# Mutating a nanobody against a DUF1330 protein

The surface this nanobody covered was a mostly helical face of a DUF1330 domain-containing protein from Campylobacterales. One stretch, near the N-terminus, offered charged and polar side chains, while a later stretch mixed these with tyrosine and aliphatic residues. All structures and binding outcomes here were computed, with nothing measured at the bench.

Target sequence: MEKYTVVIEGTFNDNKMQSEEFAQYSKRSNANGEAHGGIVKNKFMIEGNLTQSNTPHFVILIEFPSKDAAKKAFSSEEYLSIIYLRDIIFKDVKILLPK

Starting nanobody: QVQLVESGGGLVQAGGSLRLSCAASESILKFLLMGWFRQAPGPEREFVATIGRKGGSTYYRNSVKGRFTISRDNAKNTVYLQMNNMKPEDTAVYYCAAFRRRRKDDGRPTDYWGQGTQVTVSS

Computed backbone of the complex, before any changes:
Amino acid sequence: MEKYTVVIEGTFNDNKMQSEEFAQYSKRSNANGEAHGGIVKNKFMIEGNLTQSNTPHFVILIEFPSKDAAKKAFSSEEYLSIIYLRDIIFKDVKILLPK
Amino acid sequence: QVQLVESGGGLVQAGGSLRLSCAASESILKFLLMGWFRQAPGPEREFVATIGRKGGSTYYRNSVKGRFTISRDNAKNTVYLQMNNMKPEDTAVYYCAAFRRRRKDDGRPTDYWGQGTQVTVSS
């Protein structure tokens, strides 16, 4: 099977990067991703945007053993159980499936 | 259509205990998880504790771990929050919430909230 990378980008709600909600989301989402074979390849905190358009605060690349594994990771019961934390901490978040 | 009704709030002295109840108008087995949240004077509602549908999956805010216990009684469609060794910083309006698993967009909300119950801890 060909490995598959998911692109995650988003922005925080004010003061949520240091919140306990983010700490718990991070811990549980990382454990869930690892349980599905996910490996963080890159994590970028974004300083700026050269085109002056909307700029995310972060971009994360996570490699999975397959596209199916990636889809399962983000639809698992454990992941669904932390979406309420995701909604508290992020103003915007996209989990993108490249071609 | 889902209604959640909190009860058991009130005034308690520091070090004391209260038990909150959240009665649901439907079977709580239908929800992915239920939980308690609180809002002190200030801008933001914060997570306190959640309990999963399958029984043993409980999560707590660090500041309440060891002092608070979330539990569920499926036959009574009720979730409880037992609050022990209470501190003035626990003073807040406590909200019950229920989160359903989204299967298809059917026009129903994905989360449901109670009206809140005031908890005040005096020193």

Numbering runs sequentially along each chain, without an antibody scheme, and every mutation is in the binder.

In the starting model, binder L33, F37, T50 and F99 gathered around target Y84. Binder R53 and R101 formed salt bridges with target E77, and binder L32 lay against target E77, L80 and S81. The framework also took part, pairing its E44 with target K16 and its R61 with target E20 and E21. Each design was built on the running best, which at first was this starting sequence.

## L32F

The predicted affinity conferred by L32F trailed that of the running best by a wide margin. Leucine at this CDR1 position had rested against target E77, L80 and S81, but with phenylalanine the binder could not be placed reliably. A rigid ring may have been too bulky so close to the helix. The starting design stayed.

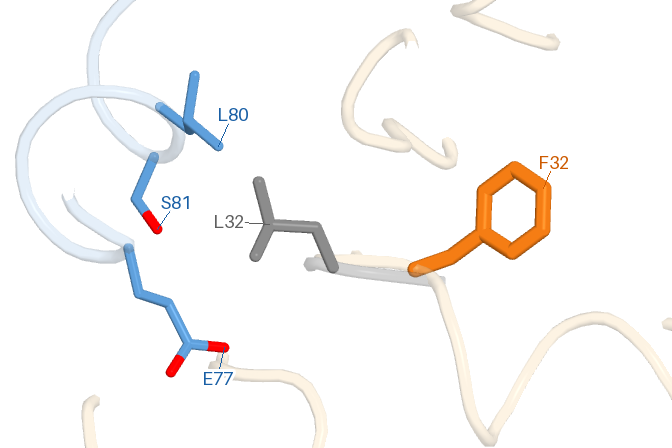
L32F overlaid on the earlier pose, with the old side chain gray, the new one orange, and target E77, L80 and S81 blue. Each close-up shows one of several predicted models, with close polar atoms joined by dashes; the text goes by what most predictions agree on, which may be fewer bonds.

## Y59W

For Y59W, predicted binding to the target was much higher. This CDR2 tyrosine had leaned on target R28, and tryptophan covered both R28 and Q24. Aromatic faces generally sit well against the long side chains of arginine and glutamine.

Farther away, binder R101 gained a hydrogen bond to the backbone of target S75, binder R108 formed a salt bridge with target D87, and binder P109 settled onto target L80. Backbone hydrogen bonds from binder F47 and Y60 were lost. The benefit may therefore have come partly from a reseating of the whole nanobody. Y59W was carried forward.

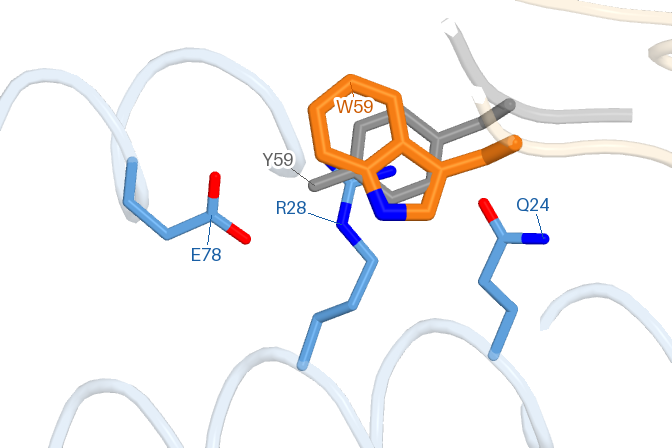
Y59W with target Q24, R28 and E78.

## L29D

The short version for L29D was that much worse binding was expected. Neither leucine nor aspartate at this CDR1 position kept a lasting contact with the target. Elsewhere, hydrogen bonds appeared, while binder R108 lost target D87 and binder P109 lost target L80. The local contacts did not explain the drop, and the design was set aside.

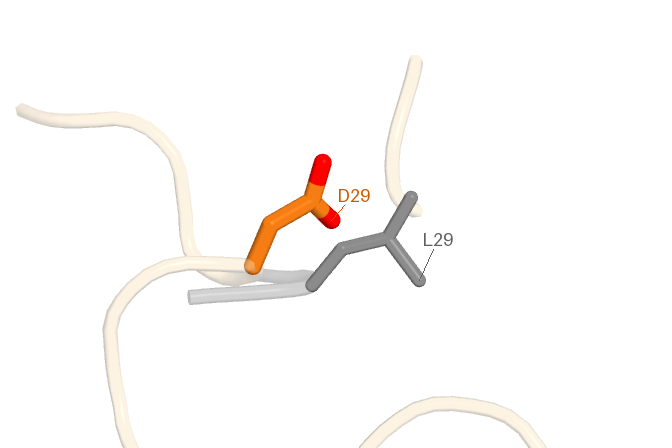
L29D, with no target residue near enough to be drawn.

## K54H/G107I/P109A

K54H/G107I/P109A was flagged for a large fall in predicted affinity. In CDR2, histidine gave up the lysine's faint contact with target E77. In CDR3, I107 reached target F74 and S75, where glycine had only grazed L80 and I83. Alanine at binder position 109, however, kept just a trace of the proline's packing against target L80 and I83.

The salt bridge to target D87 also disappeared, as did the contact of binder L32 with target S81. These losses may have outweighed the new packing, though no single mutation could be blamed. None was kept.

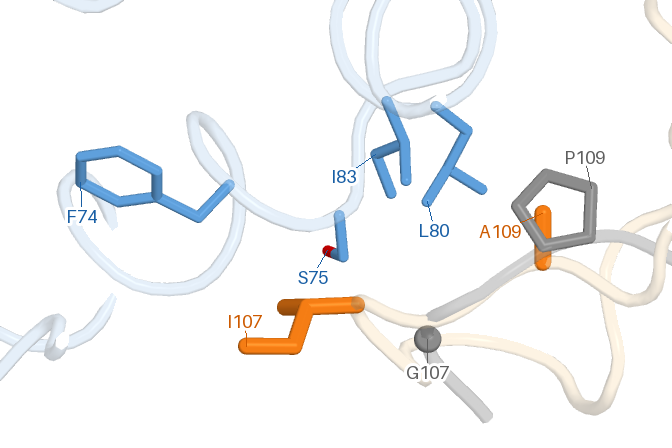
G107I and P109A with target F74, S75, L80 and I83.

## D106P

The D106P variant looked like a worse binder than the running best in the prediction. The CDR3 aspartate had made no consistent target contact, and proline merely brushed target L80, while the salt bridge between binder R108 and target D87 was lost. Proline restricts the backbone, which may have suited this version of the loop poorly. The running best remained the Y59W design.

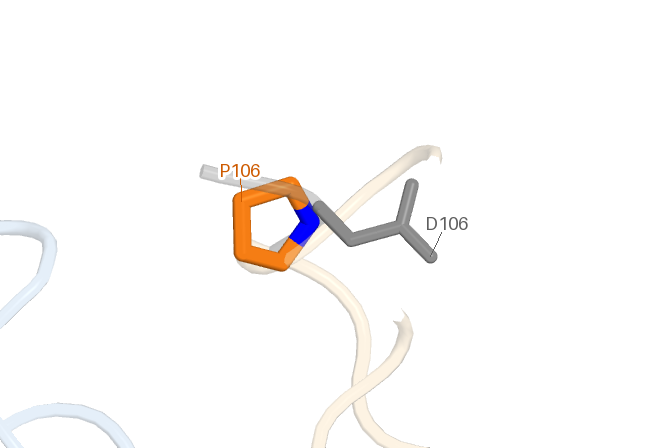
D106P, with no target residue within drawing distance.

## W59L/F99S/G107R/R108Y

The computed affinity conferred by W59L/F99S/G107R/R108Y fell far behind that of the running best. No dependable binding pose emerged, so only the old contacts could be read. The set removed the CDR2 ring lying on target Q24 and R28, the CDR3 ring against target Y84, and the charge paired with target D87. It also put arginine where glycine had skimmed the hydrophobic L80 and I83 of the target. Any of these could have hurt, and the set was dropped.

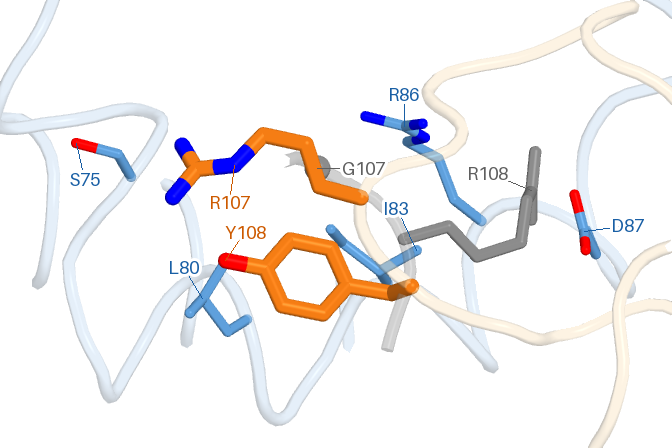
R108Y and G107R with target S75, L80, I83, R86 and D87.

## L33G/F99Y/D105L/R108K

For L33G/F99Y/D105L/R108K, modelled binding was much lower, and the pose was uncertain. Binder L33 and F99 had both pressed against target Y84. Glycine removed one of those side chains, and tyrosine added a hydroxyl to the other. Binder D105 had hardly reached target S75, and lysine preserved the positive charge that had faced target D87. Disturbed packing around target Y84 was a plausible cause, although this design did not isolate it. Nothing was carried forward.

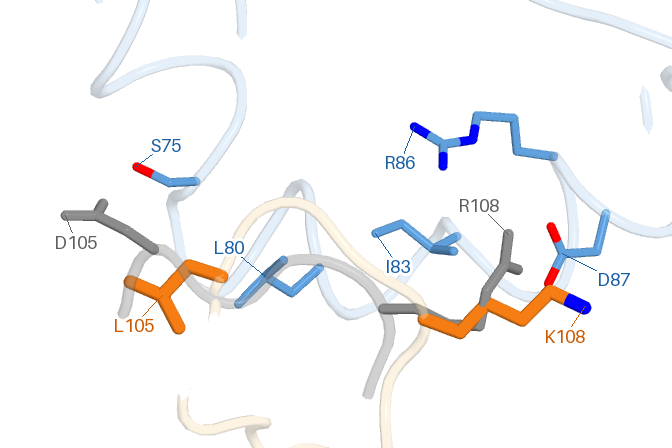
R108K and D105L laid onto the earlier pose, with target S75, L80, I83, R86 and D87.

## R108S

In short, R108S was predicted to bind much worse. The CDR3 arginine had lain against target I83 and paired with D87, despite the nearby positive charge of target R86. Serine held no stable contact, and new hydrogen bonds from binder T50 and N62 did not compensate. With G107 and P109 as its neighbors, the arginine may have been an important anchor for the loop. The running best was unchanged.

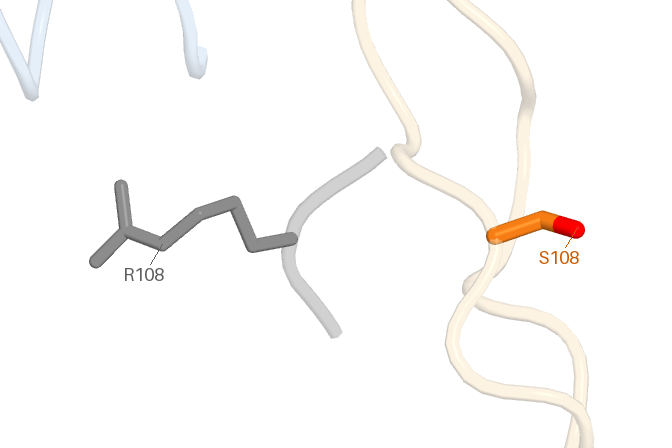
R108S with the old binder laid onto the new pose and no target residue close enough to draw.

## P109F

The affinity prediction for P109F came back sharply down. Proline had packed against target L80 and I83, whereas phenylalanine moved over to I83 and Y84. CDR3 also lost its hydrogen bond to the backbone of target S75 and its salt bridge to D87, although hydrogen bonds formed outside that loop. The large ring probably displaced the loop, so adding hydrophobic area was not enough. The mutation was discarded.

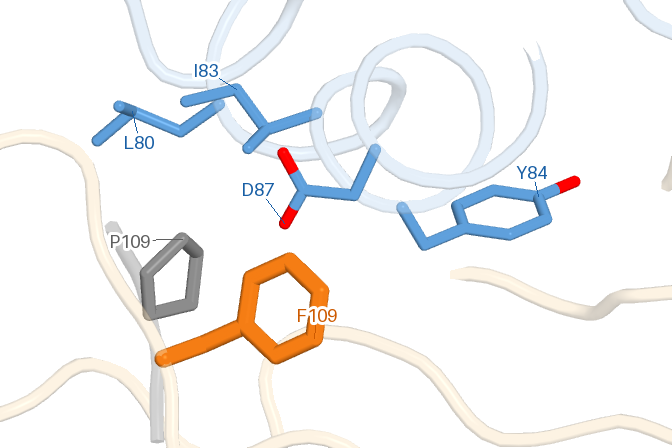
P109F with target L80, I83, Y84 and D87.

## L32Y/R53Q/D105S/G107L

The L32Y/R53Q/D105S/G107L variant was modelled as a far worse binder than the running best. It had no trustworthy pose. Tyrosine again put a ring at binder position 32, and glutamine removed the charge that R53 had offered to target E77. The two CDR3 mutations replaced residues with only glancing contacts. Crowding at position 32 would agree with the L32F result, but the other mutations could have contributed. The set was not retained.

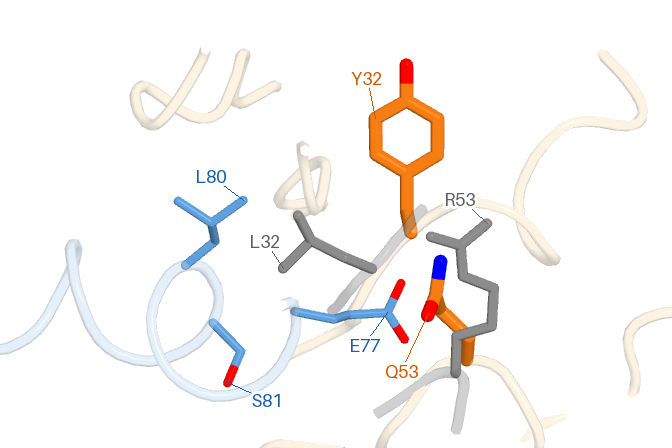
L32Y and R53Q superimposed on the earlier pose, with target E77, L80 and S81.

## L33V

The predicted affinity conferred by L33V lagged far behind that of the running best. This CDR1 leucine had contacted target S81 and Y84, and the valine variant found no convincing placement. Valine is also hydrophobic, but it is shorter and branches closer to the backbone. That suggested the site depended on leucine's reach and shape. L33 stayed.

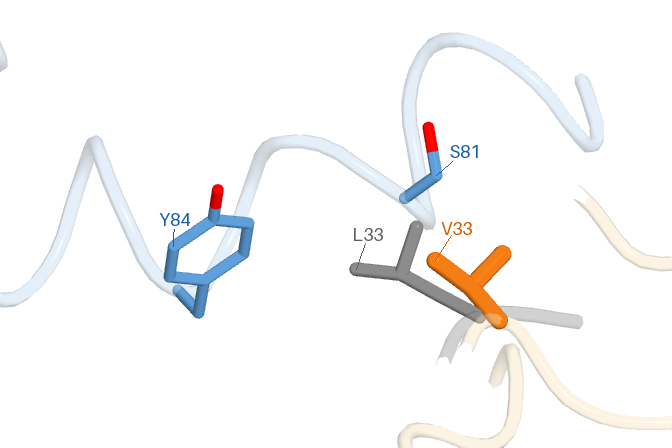
L33V laid onto the earlier pose, with target S81 and Y84.

## G107F/R108S/P109V

For G107F/R108S/P109V, computed binding was higher. Where glycine had offered almost nothing, binder F107 lay against target K71, F74 and S75. Binder V109 preserved the packing on target L80 and I83, while S108 only grazed those residues and gave up the salt bridge to target D87. Target Y84 also gained packing from binder F47 and a hydrogen bond from binder T50.

R108S alone had been very costly, so its surroundings evidently mattered. One reading was that hydrophobic packing now anchored CDR3 in place of the arginine, though the contributions of F107 and V109 were not separated. All three mutations joined Y59W in the running best.

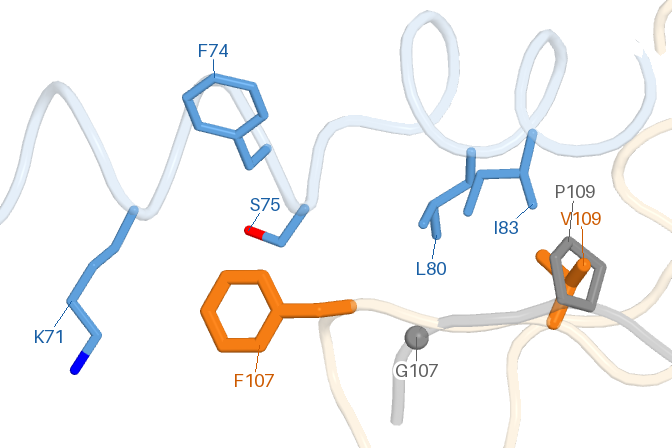
G107F and P109V with target K71, F74, S75, L80 and I83.

## T50Y/R53G/R101F

The short version for T50Y/R53G/R101F was much weaker predicted binding. The pose was unresolved, and each mutation had replaced a residue making a polar contact. Binder T50 had packed against target Y84 and hydrogen-bonded to it, R53 had paired with target E77, and R101 had bonded to the backbone of target S75 while resting on L80. Glycine and phenylalanine side chains cannot supply such bonds, and tyrosine may have been too large for the threonine's space. The set was dropped.

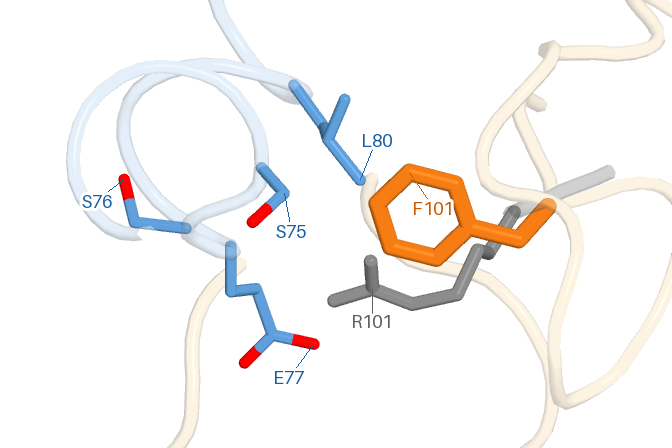
R101F overlaid on the earlier pose, with target S75, S76, E77 and L80.

## T50Y/R53T/W59A

T50Y/R53T/W59A was flagged as steeply down in computed affinity. These CDR2 mutations left no reliable model of the complex. Together they added bulk beside target Y84, removed the charge facing target E77, and took away the ring covering target Q24 and R28. As in the previous design, T50Y came together with the loss of R53, so their effects could not be told apart. The running best stood.

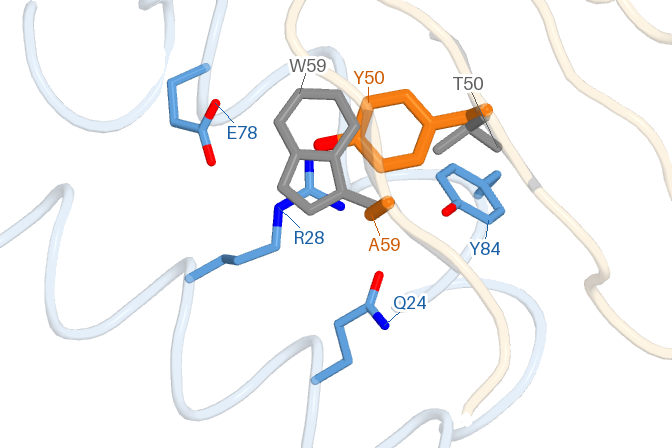
T50Y and W59A placed on the earlier pose, with target Q24, R28, E78 and Y84.

## F99I

The F99I variant looked, by prediction, like a much worse binder than the running best. The CDR3 phenylalanine had packed against target Y84, and with isoleucine the binding geometry became uncertain. A branched aliphatic side chain probably could not reproduce the fit between two aromatic rings. F99 was retained.

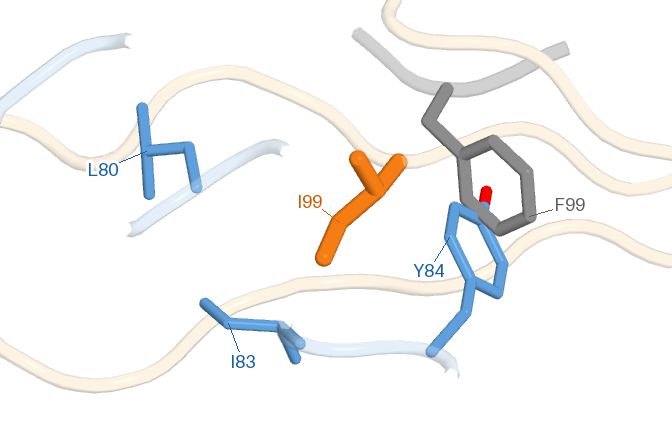
F99I with target L80, I83 and Y84.

## L32F/T50S/R101K/F107L

The expected affinity conferred by L32F/T50S/R101K/F107L was far below that of the running best. No clear pose was found. Serine trimmed a methyl group beside target Y84, lysine replaced the arginine bonded to target S75, and leucine replaced the ring on target K71, F74 and S75. Because L32F had already done badly alone, this design said little about those three milder mutations. None was kept.

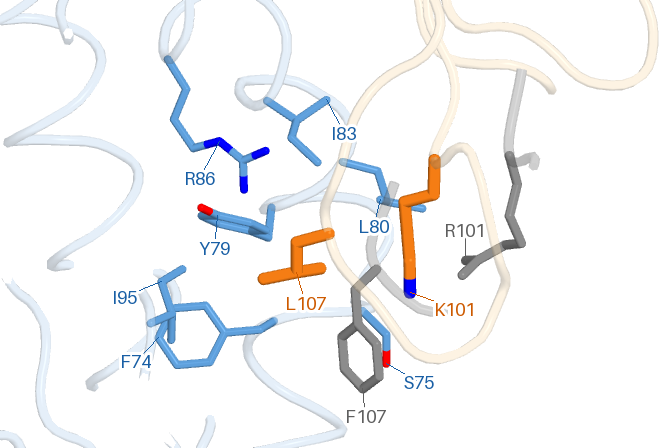
F107L and R101K with target residues including F74, S75, L80 and I83.

## L29D/L32V/W59Y/D106P

For L29D/L32V/W59Y/D106P, predicted binding was higher. Binder V32 kept target E77 and L80 but released S81. The restored Y59 contacted both target Q24 and R28, as tryptophan had. Binder D29 remained off the interface, P106 only skimmed target S75 and L80, and the hydrogen bond from binder T50 to target Y84 was lost.

These contacts did not explain the gain. L29D and D106P had each hurt when tried alone, before CDR3 was remodelled, so their effects seemed to depend on the surrounding sequence. All four mutations were carried forward, with no individual credit assignable.

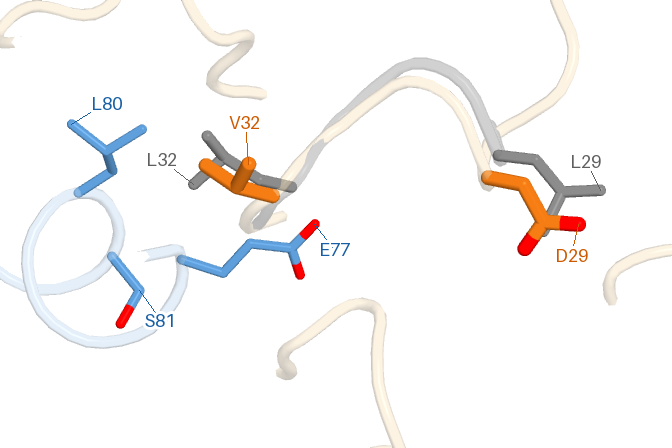
L32V and L29D with target E77, L80 and S81.

## L33N/Y59F/F99M/F107I

In brief, L33N/Y59F/F99M/F107I was expected to bind much worse. Binder N33 hydrogen-bonded to the backbone of target S81 but lost Y84. Binder F59 kept target R28 without Q24, M99 still met target Y84, and I107 held target F74 without K71 or S75. Binder T50 and N62 gained hydrogen bonds, but these apparently could not offset thinner packing at several sites. The set was rejected.

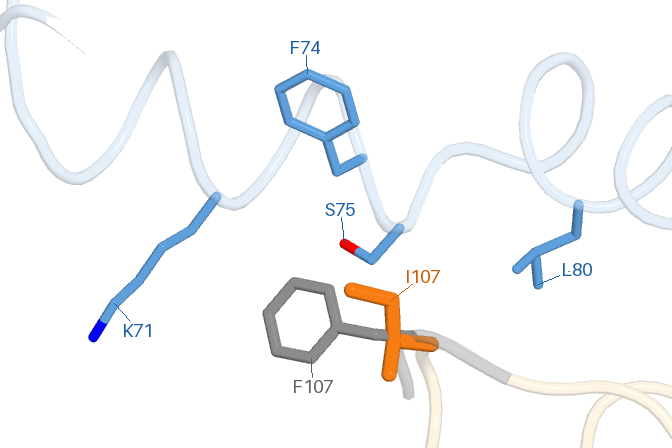
F107I with target K71, F74, S75 and L80.

## The final design and what this target wants

The overall best carried L29D/L32V/D106P/G107F/R108S/P109V, with position 59 back at tyrosine. It was predicted to bind far better than the start, and its interface was modelled with confidence.

Final sequence: QVQLVESGGGLVQAGGSLRLSCAASESIDKFVLMGWFRQAPGPEREFVATIGRKGGSTYYRNSVKGRFTISRDNAKNTVYLQMNNMKPEDTAVYYCAAFRRRRKDPFSVTDYWGQGTQVTVSS

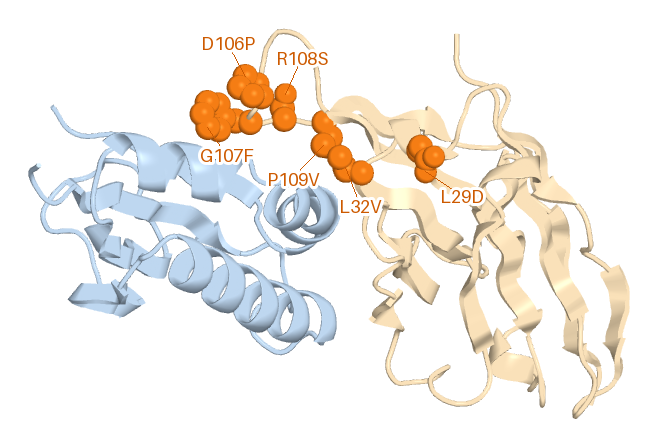
The final complex, with the target pale blue, the binder pale orange, and side chains that differ from the start as orange spheres.

The predictions favored a close hydrophobic fit around target Y84, built from binder L33, F37, F47, T50 and F99. Leucine at 33 and phenylalanine at 99 had the clearest support, since even hydrophobic single replacements fared badly. The best designs also had a modest aliphatic residue at binder position 32, and tyrosine or tryptophan at 59 against target Q24 and R28. In CDR3, the favored combination put F107 on target K71, F74 and S75, with compact V109 on target L80 and I83.

Polar contacts bordered this packing. Binder R53 paired with target E77, and binder R101 bonded to the backbone of target S75, though neither arginine was mutated alone. The framework salt bridges from binder E44 and R61 persisted but were never tested.

The predictions argued against rings at binder positions 32 and 109, against shortening 33, and against removing the ring at 99. With less certainty, they disfavored tyrosine at 50 and the loss of either bordering arginine. Mutations at 29, 106 and 108 were best judged in combination, because the same substitutions that hurt alone appeared in the design with the strongest predicted binding.